# Mutating an antibody Fv against a DNA repair methyltransferase

The target is methylated-DNA--protein-cysteine methyltransferase from the Terrabacteria group, or possibly one domain of it.

Target sequence: MDGAGFQGRVAAAVAAIPPGTVSTYGEVAVEAGFTTGASRAVGNVLQRVEGLPWWRVVTASGRLVPGLEERHAQLLRAEGVALSAGRVGLPGARRPASSARPPAGEHR

Starting Fv: VH: EVQLQQSGPELVKPGASVKISCKASGYDFTLSFMHWVKQSHGKSLEWVGYTNSFYGNIGYNQKFKSKATLTLDNSSRTAYMELRSLTSEDSAVYYCVRGNLDTTSSGLDYWGQGTTLTVSS VL: DIKMTQSPSSMYASLGERVTITCKASQGIYKFLSWFQQKPGKSPKTLIYRASTLADGVPSRFSGSGSGQDYSLTISSLEYEDMGIYYCLQRIIEPYTFGAGTKLELK

Modelled complex:
Amino acid sequence: MDGAGFQGRVAAAVAAIPPGTVSTYGEVAVEAGFTTGASRAVGNVLQRVEGLPWWRVVTASGRLVPGLEERHAQLLRAEGVALSAGRVGLPGARRPASSARPPAGEHR
Amino acid sequence: EVQLQQSGPELVKPGASVKISCKASGYDFTLSFMHWVKQSHGKSLEWVGYTNSFYGNIGYNQKFKSKATLTLDNSSRTAYMELRSLTSEDSAVYYCVRGNLDTTSSGLDYWGQGTTLTVSS
Amino acid sequence: DIKMTQSPSSMYASLGERVTITCKASQGIYKFLSWFQQKPGKSPKTLIYRASTLADGVPSRFSGSGSGQDYSLTISSLEYEDMGIYYCLQRIIEPYTFGAGTKLELK
């Protein structure tokens, strides 16, 4: 593995999420070539690597980033993503099927 | 509209410390990174580290970890870099550079005017 | 640390020429590469981010390309105001690292 292993692959996977769609942390981990067990580590990458569309990543239940819910919602609404009771309604906002293997399970 | 105003030039003696400030305006400081970059005579650019305003985390280039301390004050929208135990090798222009978390723009997207530090022997 | 090798270190070019500057990373950087221009006495200015996206206000004669380890900046038709030093930066693996720069001078 080159030196840009986990962080680079996760960053690339997040950068590929189209506007107006979302992915879960577990889906990003799988798209990057890991397991849903890497969901927390995906969050760590989003805190370190700037310039990623971090607002397109939510929990399996559609929860927004704790402490930033209002800003997160603003960014999603600007892309046409619907929110109900402060959550993203899954699955209608998921990434296109061509980049997704079915999510293995719920994370966070 | 984005502005990064750095503190003025410093002329100091070896062994001293300095604290360089970078005051931001025209954007939401709390949703940003602030990076620091050293430019040595002869055009060399080196990344010193960053502060992340909304998570509060700080990252350092290991080369500078014993030399620099990065801090921020969200209420005044100001980032700081303190350089300690100064030697002539620390003489350089230091830039603060904004990274923005609200767009897909990559980091280092807006540069301050620079602060010239001269450490006289 | 990822080494960023810029080529050439300096060059002369005539007005209207197509100019290409390259930057090679010592390992893959997933297109997390930026290009900056610095004129004498001024702060650097971001030209390109994420390898190929033009920053706001940058003339369309500038373009970037590349993937993996190999990246380039192209000026399609050189203008007088394009003289200066050009730097690349990888911004995915800490410590973030700059190339040594390419000085572009009028022939």
């Amino acid at each position: 593995m080159d030196g840009a292993g986990f962080q680079g692959r996760v960053a690339a996977a997040v950068a590929a999420i189209p506007p107006g769609t979302v992915s879960t942390y577990g889906e990003v981990a799988v798209e990057a070539g890991f397991t849903t067990g890497a969901s927390r580590a995906v969050g760590n990458v989003l805190q370190r690597v700037e310039g990623l569309p971090w607002w397109r990543v939510v929990t399996a239940s559609g929860r927004l980033v704790p402490g930033l819910e209002e800003r997160h919602a603003q960014l999603l609404r600007a892309e046409g993503v619907a929110l109900s009771a402060g959550r993203v309604g899954l699955p209608g906002a998921r990434r296109p099927a061509s980049s997704a293997r079915p999510p293995a399970g719920e994370h966070r | 509209e984005v502005q990064l105003q750095q503190s003025g030039p410093e002329l100091v003696k070896p062994g001293a410390s300095v604290k360089i400030s970078c005051k931001a305006s025209g954007y939401d400081f709390t949703l940003s990174f602030m990076h620091w970059v050293k430019q040595s005579h002869g055009k060399s650019l080196e990344w010193v580290g960053y502060t992340n305003s909304f998570y509060g985390n700080i990252g350092y280039n290991q080369k500078f970890k014993s030399k620099a301390t990065l801090t921020l004050d969200n209420s005044s929208r100001t980032a700081y870099m303190e350089l300690r135990s100064l030697t002539s090798e620390d003489s350089a222009v230091y830039y603060c550079v904004r990274g923005n978390l609200d767009t897909t723009s990559s980091g280092l997207d807006y540069w301050g005017q620079g602060t010239t530090l001269t450490v006289s022997s | 640390d990822i080494k960023m090798t810029q080529s050439p270190s300096s060059m002369y070019a005539s007005l209207g020429e197509r100019v290409t500057i390259t930057c090679k990373a010592s390992q893959g950087i997933y297109k997390f590469l930026s290009w900056f221009q610095q004129k004498p006495g001024k702060s650097p200015k971001t030209l390109i981010y994420r390898a190929s996206t033009l920053a706001d206000g940058v003339p369309s004669r500038f373009s970037g390309s590349g993937s993996g380890q190999d990246y380039s900046l192209t000026i399609s038709s050189l203008e007088y105001e394009d003289m200066g030093i050009y730097y690349c930066l990888q911004r995915i693996i800490e410590p973030y690292t700059f190339g040594a720069g390419t000085k572009l001078e009028l022939k």

The site spans helices and loops. VL meets the target helix around Q7 to A12, VH reaches target L68 and R71, and both chains touch the stretch from target Q47 to W55.

All structures and binding outcomes here are computed, and none comes from an experiment. Antibody residues are marked VH or VL and numbered sequentially along each chain. Each mutant is compared with the parent sequence, the best design up to that point.

## VH T103M and VH G107S

What do two larger side chains in CDR-H3 do?

Prediction: The mutant comes out behind and is dropped. VH T103 only grazes the target, whereas methionine rests against target L75. VH position 107 stays at the fringe of target E50. Elsewhere, VH T104 loses its packing with target P53, VL Y30 its hydrogen bond to target D2, and VL I93 its packing with target A4. These losses may outweigh the gains, which include VL I92 meeting target A11.

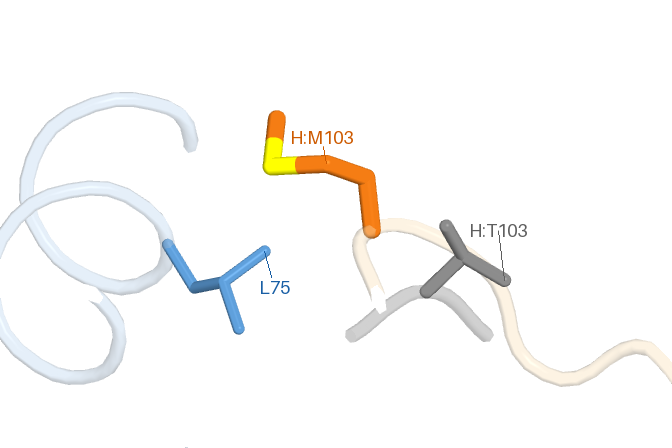
VH T103M near target L75, with the old binder laid onto the new pose, the old side chain gray, the new one orange and the target blue. Throughout, dashed lines are the polar contacts of just the one model drawn; a bond that most other predictions lack is treated as absent in the text.

## VH Y55V and VH G99S

How does the Fv respond when a tyrosine becomes valine and a glycine becomes serine?

Prediction: The modelled interaction gets far weaker, so the parent sequence stays. There, VH Y55 lies against target Q47 and VH G99 skims target E50. The mutant cannot be placed reliably. Losing the ring or crowding the glycine site could each be responsible.

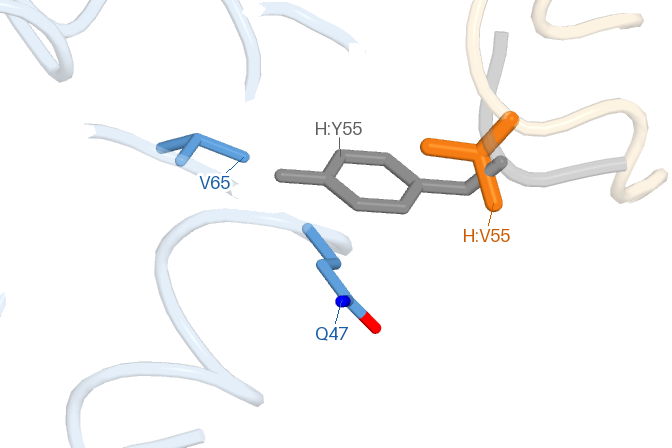
VH Y55V with target Q47 and V65.

## VH S105T and VL R91K

What follows from two conservative swaps?

Prediction: The mutant comes out about level and is not adopted. VH position 105 gives up a faint contact with target G51, and VL Y30 loses its bond to target D2. VL R91 hydrogen-bonds to the backbone of target E50, while lysine forms a salt bridge with that glutamate instead. Keeping the positive charge may be what makes the swap tolerable.

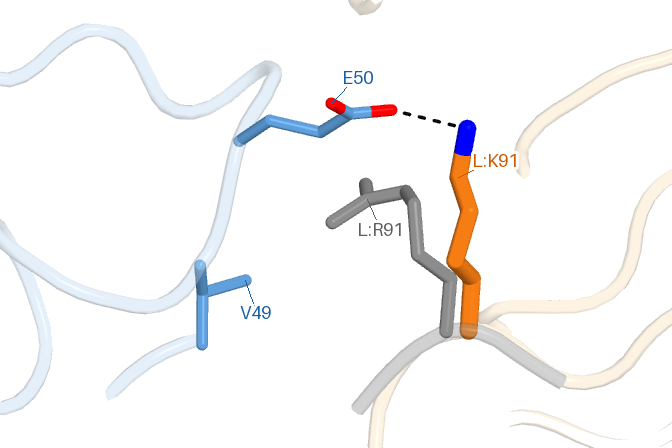
VL R91K with target V49 and E50.

## VL R91E and VL I93H

What if CDR-L3 takes on a glutamate and a histidine?

Prediction: The pair is predicted to destabilize the complex greatly and is discarded. In the parent sequence, VL R91 bonds to target E50 and VL I93 touches target A4, but the mutant has no dependable binding mode. Repulsion between the two glutamates is plausible, though this pair cannot separate it from the histidine's effect.

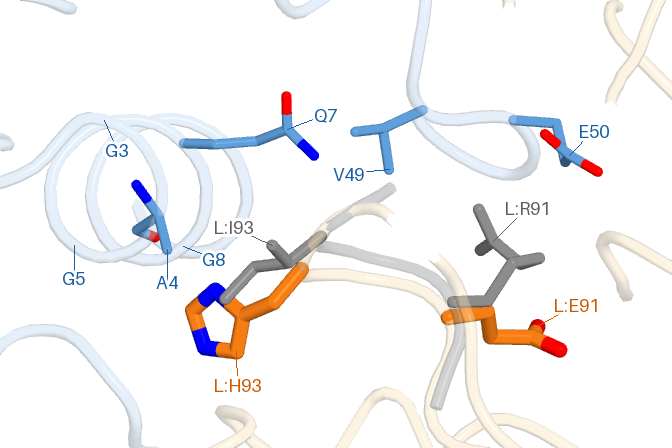
VL R91E and VL I93H with target residues including A4, Q7 and E50.

## VH T104A

Does trimming a CDR-H3 threonine to alanine matter?

Prediction: The mutant comes out ahead, and VH T104A joins the parent sequence. Alanine keeps the contacts with target P53 and W55, suggesting that this nonpolar patch has no need for a hydroxyl. VH L31, VH F54 and VL I92 gain packing with target L68, G67 and A11, respectively. VL Y30 loses its bond to target D2, and VL R91 its packing with target E50. The smaller residue may let the Fv settle differently.

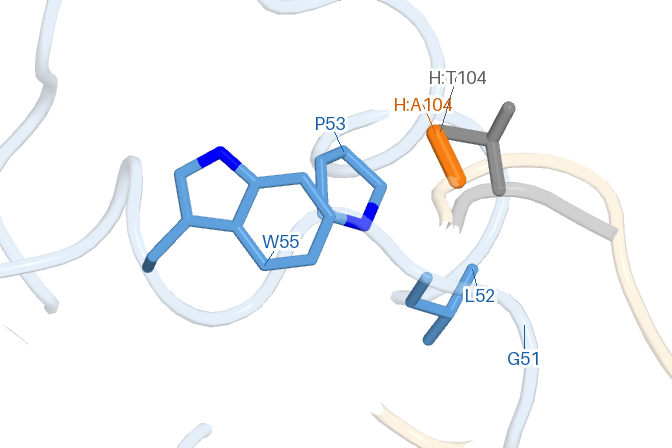
VH T104A with target G51, L52, P53 and W55.

## VH Y55F

What is this tyrosine's hydroxyl worth?

Prediction: The modelled interaction is essentially unchanged, and the tyrosine stays. Phenylalanine still meets target Q47 and adds target L68, while VH F54 reaches target W54 and VH N57 bonds to the target Q47 backbone. Losses elsewhere, including the salt bridge from VH D102 to target R71, appear to offset these gains.

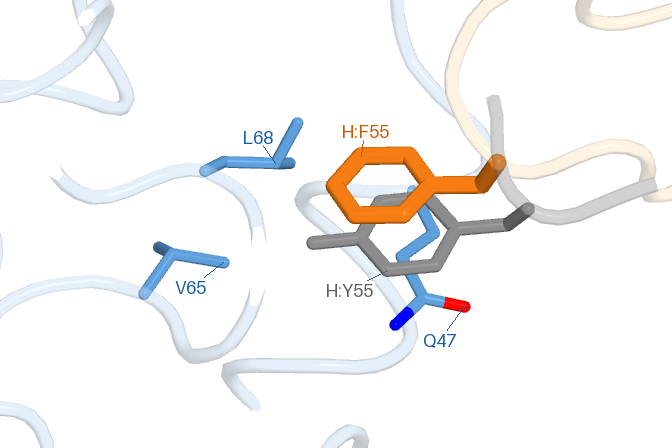
VH Y55F with target Q47, V65 and L68.

## VH F33D

How does aspartate compare with phenylalanine in CDR-H1?

Prediction: It falls far behind and is rejected. The VH F33 ring covers target R48, V49 and E50, and the mutant finds no convincing placement. Aspartate might seem a partner for the arginine, but it removes a broad surface and probably brings negative charge too near target E50.

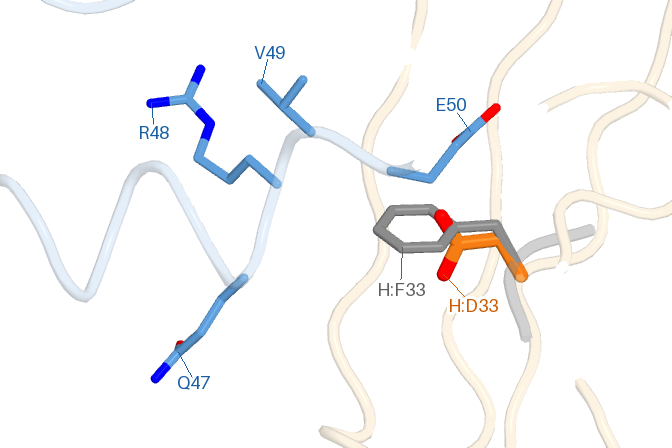
VH F33D, overlaid on the parent pose, with target Q47 to E50.

## VH N52Y and VL F32M

What happens when VH gains a ring and VL gives one up?

Prediction: The modelled interaction gets much weaker, and neither mutation is kept. VH N52 normally bonds to the target Q47 backbone, and VL F32 sits against target A11 and L52. The mutant's position is uncertain, and either a bulky tyrosine or a flexible methionine could be the cause.

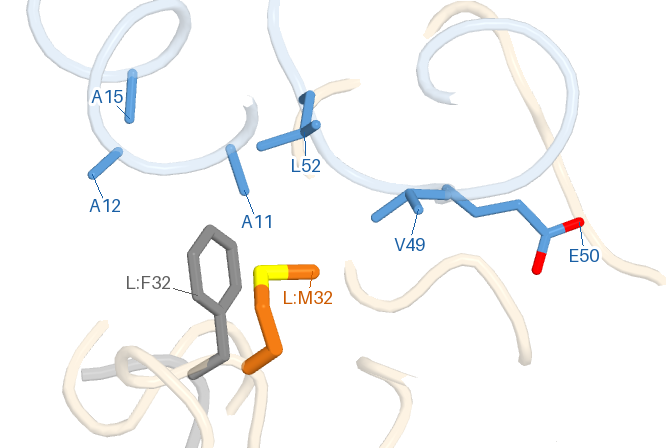
VL F32M with target residues including A11, A12 and L52.

## VL F32I

What does isoleucine do here on its own?

Prediction: It is predicted to destabilize the complex severely, so phenylalanine remains. No trustworthy arrangement emerges for the mutant. The flat ring spans target A11 in the helix and target L52 in the loop, a gap that a shorter, branched side chain probably cannot fill.

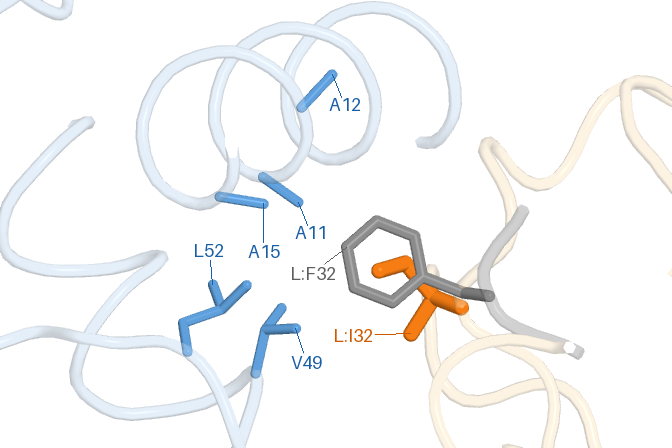
VL F32I with target A11, A12, A15, V49 and L52.

## VH L31I and VL Y30I

How does isoleucine fare in the first CDR of each chain?

Prediction: The mutant comes out behind and is set aside. VH I31 keeps target R71 but loses target L68. VL Y30 lies along target G8, R9 and A12, of which isoleucine retains only A12. Reduced coverage at either site could explain the result.

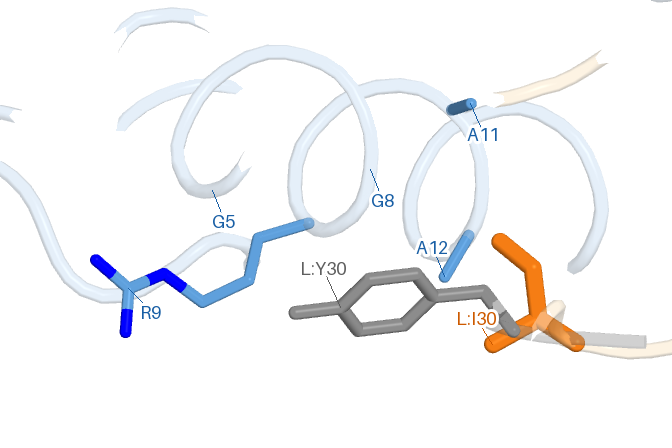
VL Y30I with target residues including G8, R9 and A12.

## VL F32V

And what of valine in place of VL F32?

Prediction: The modelled interaction again gets far weaker, leaving the parent sequence unchanged. With the ring gone from target A11 and L52, the Fv has no reliable placement. As with isoleucine, hydrophobic character alone seems insufficient.

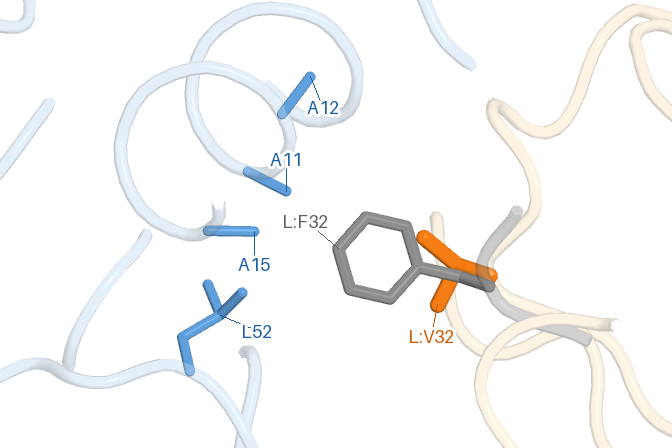
VL F32V with target A11, A12, A15 and L52.

## VL R91E

What does this charge reversal do alone?

Prediction: The mutant lands far behind and is dropped. Arginine bonds to the target E50 backbone, whereas glutamate yields no well-defined complex. The reversal is therefore damaging even without VL I93H. Since lysine is tolerated, repulsion from target E50 is a reasonable inference.

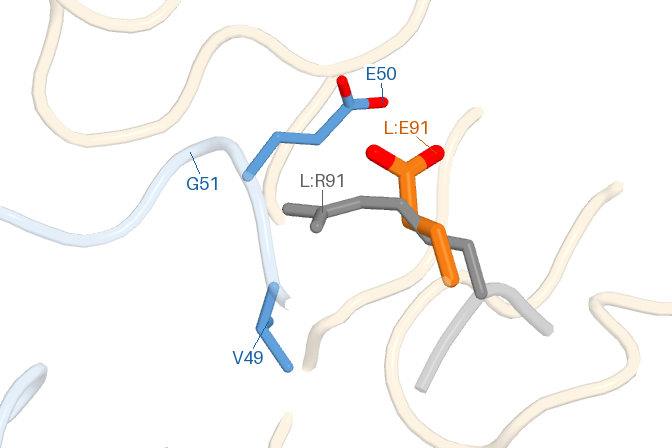
VL R91E with target V49, E50 and G51.

## VH N57S

Does shortening a residue at the rim change anything?

Prediction: The modelled interaction gets weaker, so asparagine is retained. VH N57 only brushes target Q47 and R48, and serine makes no consistent contact. So small a difference does not readily explain the result.

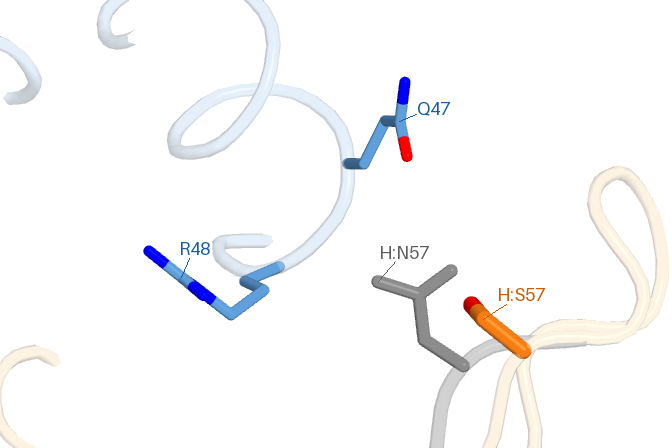
VH N57S with target Q47 and R48.

## VL I92V and VL Y96V

What comes of placing two valines in CDR-L3?

Prediction: The pair is predicted to stabilize the complex, and both mutations enter the parent sequence. VL V92 keeps its backbone hydrogen bond to target Q7 but sheds isoleucine's packing with target G8, A11 and V49. VL V96 loses tyrosine's glancing contact with target R48, and VL R91 loses its bond to the target E50 backbone.

The gains lie elsewhere: VH N57 bonds to the target Q47 backbone, VH N100 pairs backbone to backbone with target G51, and VL F32 reaches target A12. Less bulk may let the Fv reseat, but neither mutation can be credited alone.

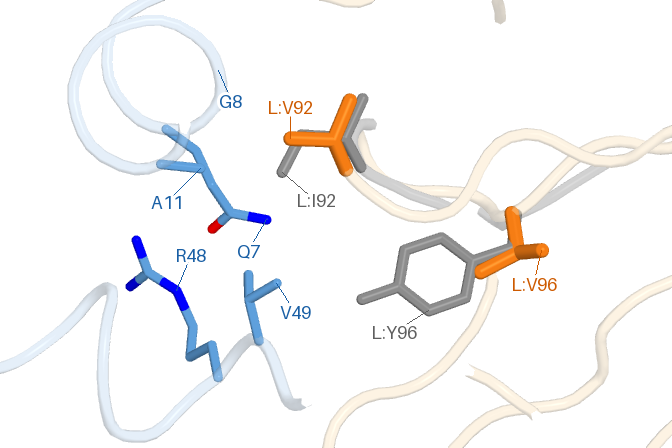
VL I92V and VL Y96V with target Q7, G8, A11, R48 and V49.

## VL I93V

How does the neighbouring isoleucine respond to the same trim?

Prediction: The mutant finishes about even and is not carried forward. Both side chains rest on target A4, so the extra carbon seems to add little.

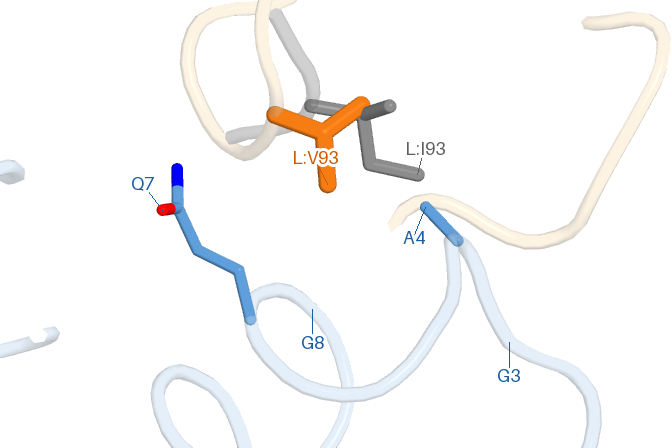
VL I93V with target G3, A4, Q7 and G8.

## VH Y55F and VL V96R

What if the CDR-H2 phenylalanine is paired with an arginine in CDR-L3?

Prediction: The modelled interaction gets stronger, and both mutations are kept. VL V96 has no lasting contact, but arginine forms a salt bridge with target E50 and bonds to the target R48 backbone. VH F55 keeps target Q47 and adds target W54 and L68. Among other shifts, VH T30 bonds to target R71, while VH L101 and VL R91 lose packing with target E50. VH Y55F alone makes little difference in an earlier parent sequence, which points toward the arginine, although the two may act together.

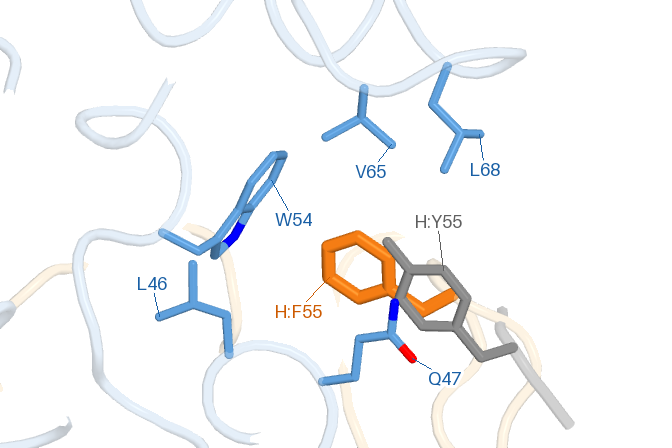
VH Y55F with target L46, Q47, W54, V65 and L68.

## The resulting Fv

The best design carries VH Y55F, VH T104A, VL I92V and VL Y96R. It comes out far ahead of the starting Fv in the prediction, with a confidently modelled interface.

Final Fv: VH: EVQLQQSGPELVKPGASVKISCKASGYDFTLSFMHWVKQSHGKSLEWVGYTNSFFGNIGYNQKFKSKATLTLDNSSRTAYMELRSLTSEDSAVYYCVRGNLDTASSGLDYWGQGTTLTVSS VL: DIKMTQSPSSMYASLGERVTITCKASQGIYKFLSWFQQKPGKSPKTLIYRASTLADGVPSRFSGSGSGQDYSLTISSLEYEDMGIYYCLQRVIEPRTFGAGTKLELK

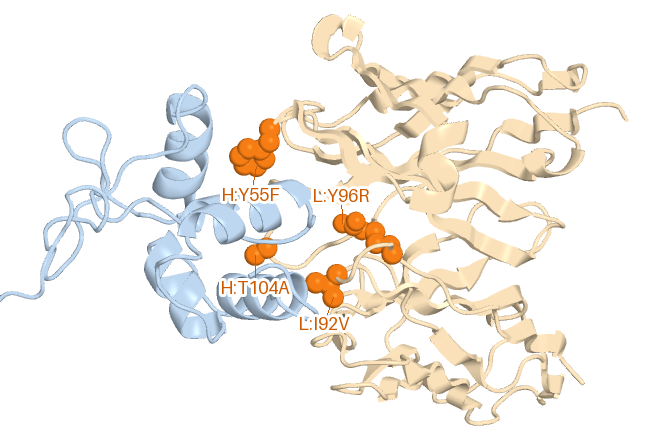
The whole final complex, with the target pale blue, the Fv pale orange and the side chains that differ from the start as orange spheres.

## What this target wants from a binder

The predictions favor positive charge and hydrogen-bond donors around target E50, supplied by VL R91, VL R96 and VH H35. They also favor aromatic rings at VL position 32, between target A11 and L52, and at VH position 33, across target Q47 to E50.

Around this core, the preferred design sets VH F54 and VH F55 against target W54 and L68, lays VL Y30 along the helix, and holds the target Q47 backbone with VH N52 and VH N57. A small residue suits VH position 104 beside target P53, and valine serves at VL position 92, whose backbone bonds to target Q7.

The predictions argue most clearly against acidic residues at VH position 33 or VL position 91 and against isoleucine or valine at VL position 32. Less strongly, they also disfavor shortening VH N57 to serine.